# Reading the interface between a minibinder and a DUF1508 protein

The target is a DUF1508 domain-containing protein from Betaproteobacteria: MSASFQLKKSVDGQFYFSLRAADGLSVLRSETYTTLASARNGIESVRKNAGTESRYAFEKSANGKSYFNLKAANGQIIGSSPLYADPNGAKQAADTVRHHAATAPVHDA

The starting design is a 73-residue minibinder: DDAGLSEEQKELLAALQKMERDLRAYYNTLGQEILQLELAGFAEEAARLEAIMMRMIRRQKRRIREMMRRVRQ

The site spans strands and loops. The binder's first helix runs past target E59, Y67, S80 to L83, and S26, while its second helix meets target S10, D12, Y16, E31 and T32. Every structure and binding outcome here is computed, and none is measured. Each trial makes one substitution in the parent sequence, meaning the best design so far.

## Trial 1: Position 25

Binder A25, in the first helix, rests against target Y67 and L83. How does A to E at position 25 look for binding?

Prediction: Poor; binding deteriorates. No reliable bound arrangement emerges. Glutamate is probably too large and too charged for this hydrophobic spot.

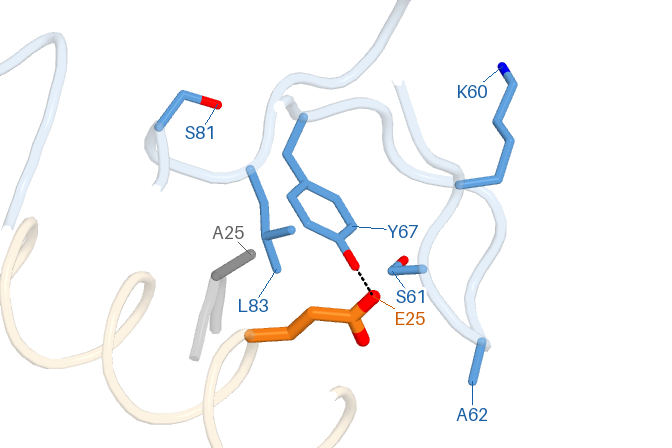
A to E at position 25, with the old side chain gray, the new one orange, and target residues, including Y67 and L83, blue. Here and below, any dashes link polar atoms that lie close in one sampled model; the discussion ignores those that don't recur across predictions.

## Trial 2: Position 21

Binder R21 lies against target I77 and forms a salt bridge with target E59. If R to N at position 21 were the only difference from the parent sequence, would binding remain the same?

Prediction: Yes, roughly. Asparagine only grazes target Y67, N69 and I77, and binder K18 also loses its bridge to E59. These bridges seem dispensable here, but the parent sequence keeps arginine.

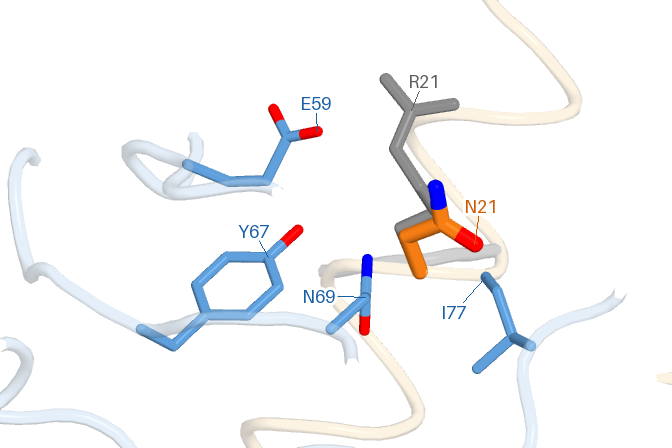
R to N at position 21, beside target E59, Y67, N69 and I77.

## Trial 3: Position 21

Lysine retains the positive charge that binder R21 offers target E59. Is binding worse or better with R to K at position 21?

Prediction: Worse. The binder's placement becomes uncertain. Since neutral asparagine is tolerated, charge alone cannot explain this, and the cause stays unclear.

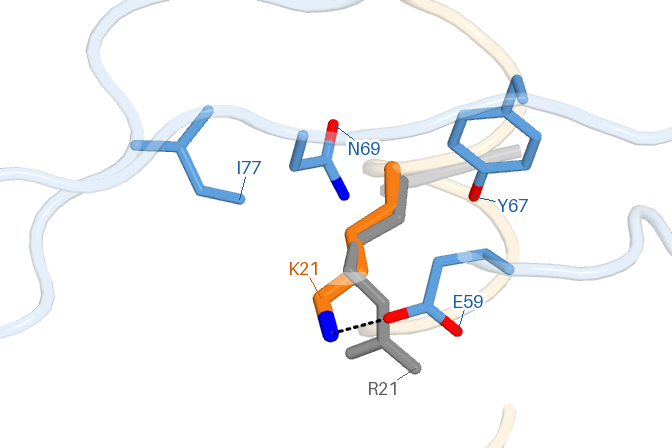
R to K at position 21, beside target E59, Y67, N69 and I77.

## Trial 4: Position 21

Binder R21 reaches target E59 and I77 from within a helix. How does R to P at position 21 look for binding?

Prediction: Poor; binding declines. No convincing complex forms. Proline lacks a backbone amide hydrogen and may distort the helix.

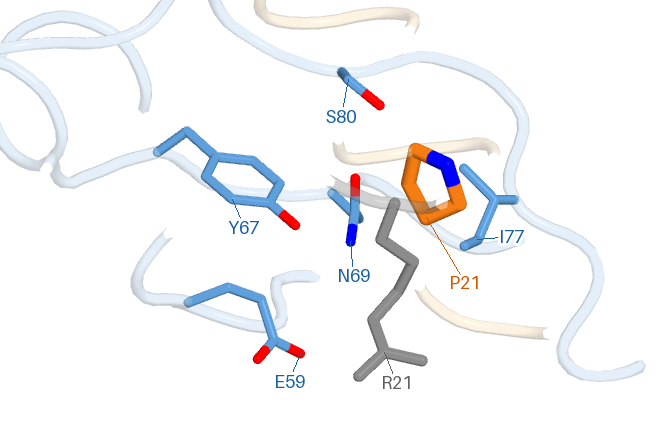
R to P at position 21, near target E59, Y67, I77 and S80.

## Trial 5: Position 29

Binder T29 hydrogen-bonds to the backbone of target L83. With only T to V at position 29, would binding remain the same?

Prediction: No, it would decrease. The binder finds no dependable position. Valine has threonine's shape without its hydroxyl, suggesting that the hydrogen bond matters.

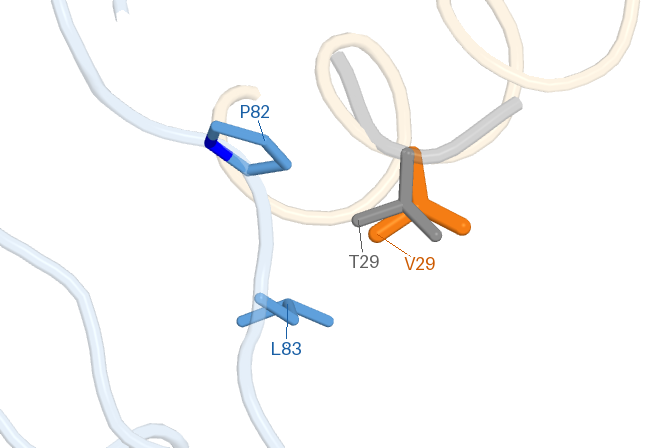
T to V at position 29, overlaid on the parent's pose near target P82 and L83.

## Trial 6: Position 18

Binder K18 forms a salt bridge with target E59 and a hydrogen bond to the backbone of target K60. Is binding worse or better with K to E at position 18?

Prediction: Worse. The complex cannot be modelled with confidence. Glutamate cannot donate that hydrogen bond and probably repels E59.

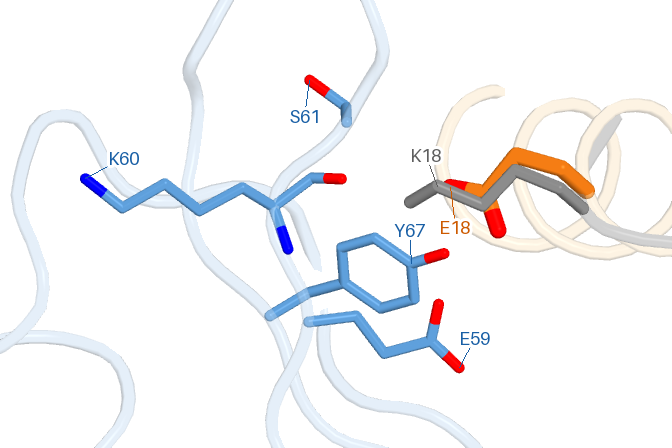
K to E at position 18, overlaid on the parent's pose near target E59 and K60.

## Trial 7: Position 22

Binder D22 touches target S61 and hydrogen-bonds to target Y67 and the A62 backbone, close to the like charge of E59. How does D to R at position 22 look for binding?

Prediction: Poor; binding deteriorates. The docking is left unresolved. Aspartate's short-range hydrogen bonds likely outweigh any benefit of reversing the charge.

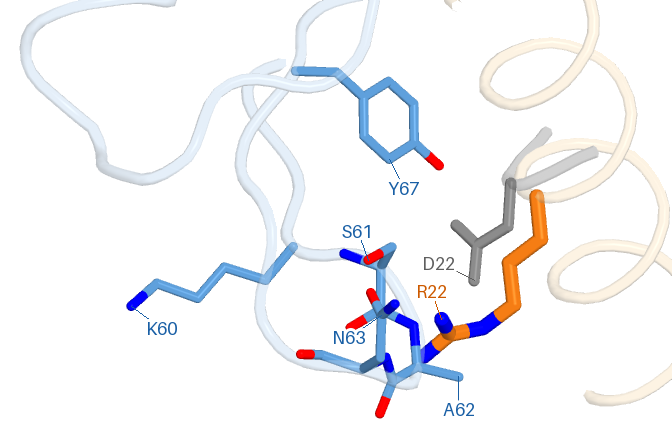
D to R at position 22, overlaid on the parent's pose near target S61, A62 and Y67.

## Trial 8: Position 36

Farther along the first helix, binder Q36 just brushes target L25. With only Q to R at position 36, would binding remain the same?

Prediction: No, it would increase. Arginine settles against L25, plausibly covering the leucine with its long hydrocarbon stem. R36 joins the parent sequence.

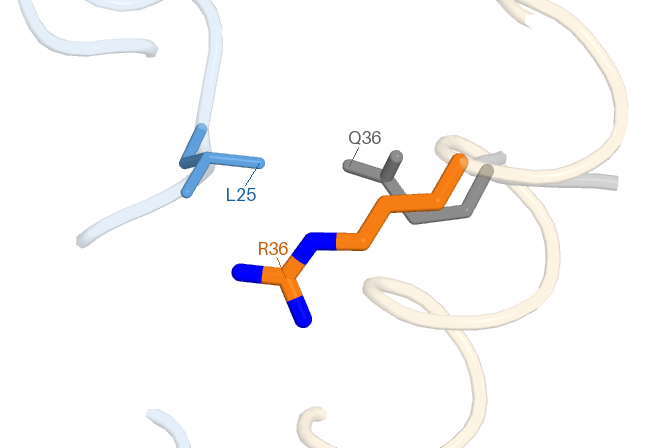
Q to R at position 36, beside target L25.

## Trial 9: Position 28

Binder N28 touches target R29, S81 and P82 and hydrogen-bonds to the backbone of S80 and S81. Is binding worse or better with N to A at position 28?

Prediction: Better. Alanine gives up the hydrogen bonds but still meets R29 and P82. A small, helix-favoring residue may seat more easily here. A28 is carried forward.

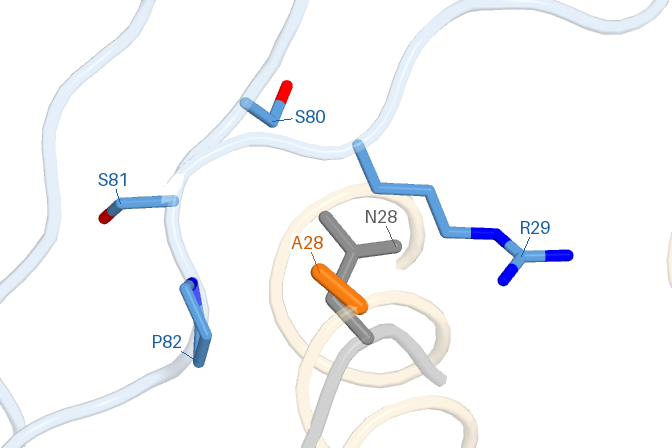
N to A at position 28, beside target R29, S80, S81 and P82.

## Trial 10: Position 35

Binder L35 leans on target R20 and L25. How does L to E at position 35 look for binding?

Prediction: Promising; binding improves. Glutamate keeps those contacts, forms a salt bridge with R20, and hydrogen-bonds to the side chain and backbone of target S26. Binder E38 switches its bridge from target K8 to R20. The carboxylate probably satisfies polar groups that leucine cannot, and E35 is kept.

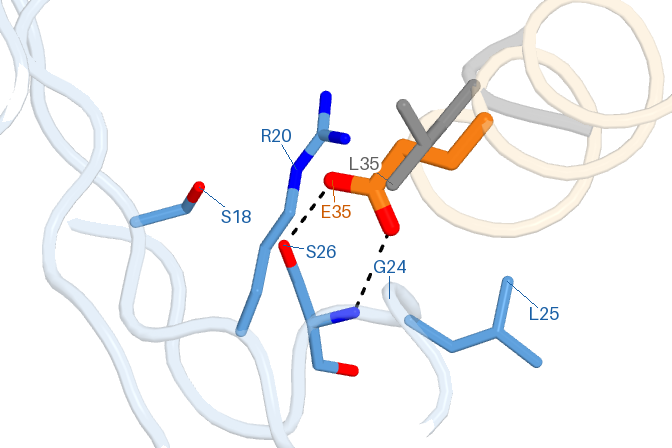
L to E at position 35, beside target R20, L25 and S26.

## Trial 11: Position 32

Binder Q32 contacts target L25 and P82 and hydrogen-bonds to the S26 backbone. With only Q to D at position 32, would binding remain the same?

Prediction: No, it would fall sharply. Aspartate still bonds to that backbone but loses L25 and P82, while binder E35 loses its hydrogen bonds to S26. A shorter, charged side chain may upset this shared network.

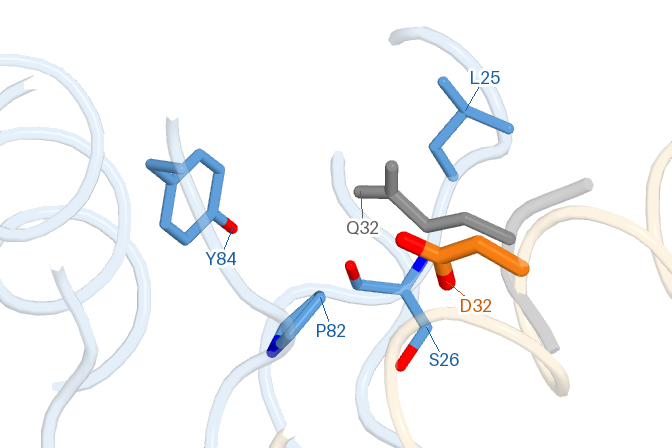
Q to D at position 32, beside target L25, S26 and P82.

## Trial 12: Position 51

On the second helix, binder A51 scarcely reaches target V11. Is binding worse or better with A to I at position 51?

Prediction: Neither; essentially unchanged. Isoleucine does rest against V11, but the contact apparently adds little. Alanine stays.

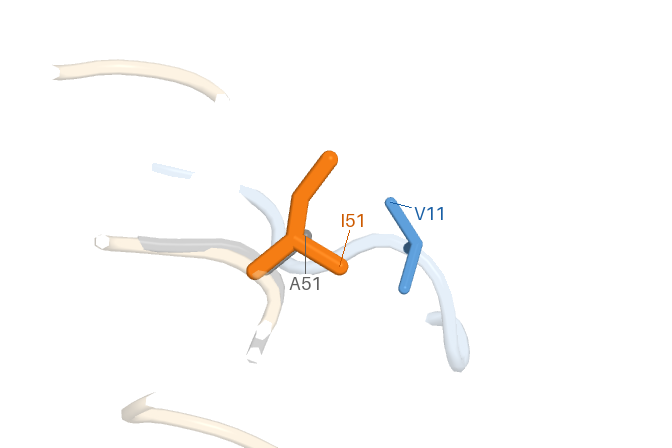
A to I at position 51, beside target V11.

## Trial 13: Position 28

Binder A28 sits against target R29 and P82. How does A to L at position 28 look for binding?

Prediction: Very poor; binding deteriorates greatly. Leucine adds contact with target S80 and S81, yet binder K18 loses target E59 and K60, and binder R21 stops lying against E59. The bulk may shift the helix.

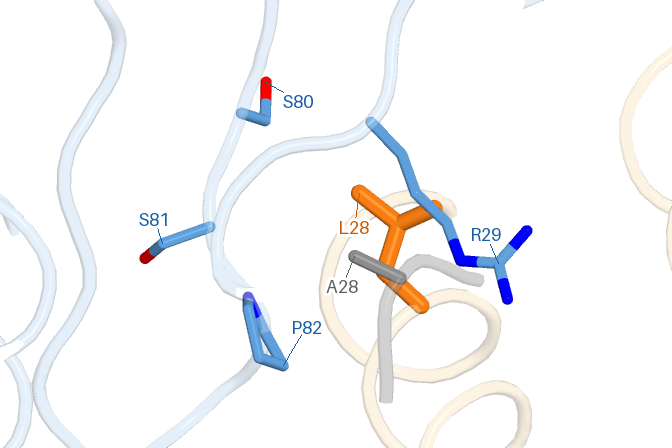
A to L at position 28, beside target R29, S80, S81 and P82.

## Trial 14: Position 26

Binder Y26 lies against target L83. With only Y to I at position 26, would binding remain the same?

Prediction: Yes, about the same. Isoleucine merely skims L83 and binder K18 loses its salt bridge, while binder Y27 gains a hydrogen bond to target R29. These shifts may offset one another. The parent sequence retains tyrosine.

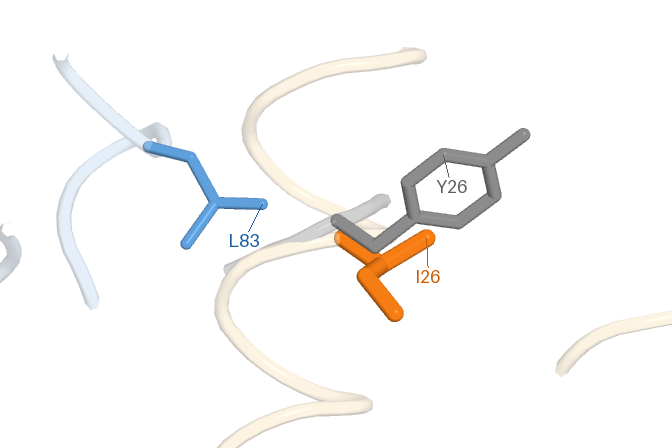
Y to I at position 26, beside target L83.

## Trial 15: Position 18

In the parent sequence, K18 still engages target E59 and the K60 backbone. Is binding worse or better with K to N at position 18?

Prediction: Worse. Asparagine makes no lasting target contact, although binder R21 picks up the K60 backbone. Since K18's salt bridge disappears without predicted cost in other trials, lysine's own reach to that backbone may matter more.

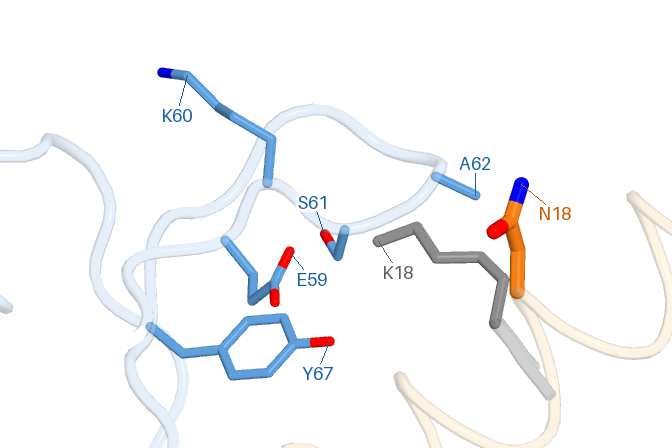
K to N at position 18, near target E59, K60 and Y67.

## Trial 16: Position 28

Binder A28 offers target R29 and P82 just a methyl group. How does A to H at position 28 look for binding?

Prediction: Poor; binding declines. Histidine keeps both contacts, touches target S81 and hydrogen-bonds to the S80 backbone. Like asparagine and leucine, it touches more than alanine yet fares worse, suggesting limited room.

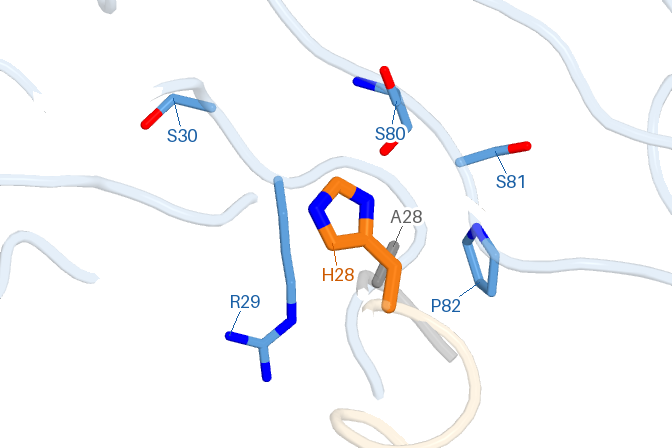
A to H at position 28, beside target R29, S80, S81 and P82.

## The best design and what the target wants

The best design combines Q to R at position 36, N to A at position 28 and L to E at position 35. It is predicted to bind far better than the start, with a confidently modelled interface.

Its sequence is: DDAGLSEEQKELLAALQKMERDLRAYYATLGQEIERLELAGFAEEAARLEAIMMRMIRRQKRRIREMMRRVRQ

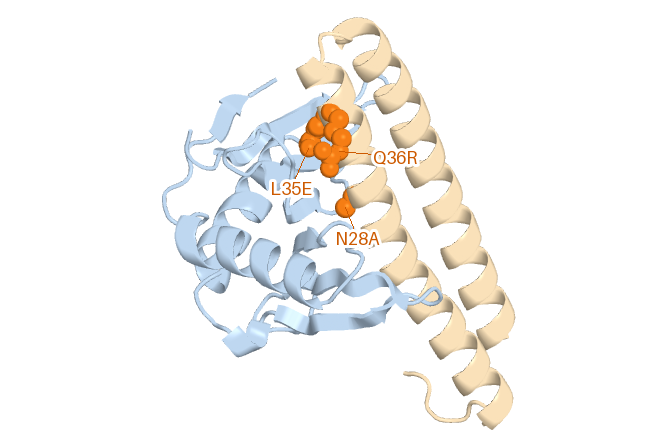
The whole final complex, with the target pale blue, the binder pale orange, and side chains that differ from the start as orange spheres.

The predictions favor a first helix with small side chains at its middle: alanine at 25 against target Y67 and L83, and alanine at 28 against target R29 and P82. Around them, they favor polar side chains that reach the target's backbone, namely lysine at 18, aspartate at 22, threonine at 29 and glutamine at 32. Farther along, glutamate at 35 suits target R20 and S26, and arginine at 36 suits target L25.

On the second helix, binder E50, M54, R58 and K61 contact the target, though no trial tests them. Asparagine at 21 and isoleucine at 26 or 51 are tolerated without predicted gain.

The predictions argue most strongly against leucine at 28 and aspartate at 32. They also disfavor histidine at 28, glutamate at 25, lysine or proline at 21, and the tested replacements of the hydrogen-bonding residues at 18, 22 and 29.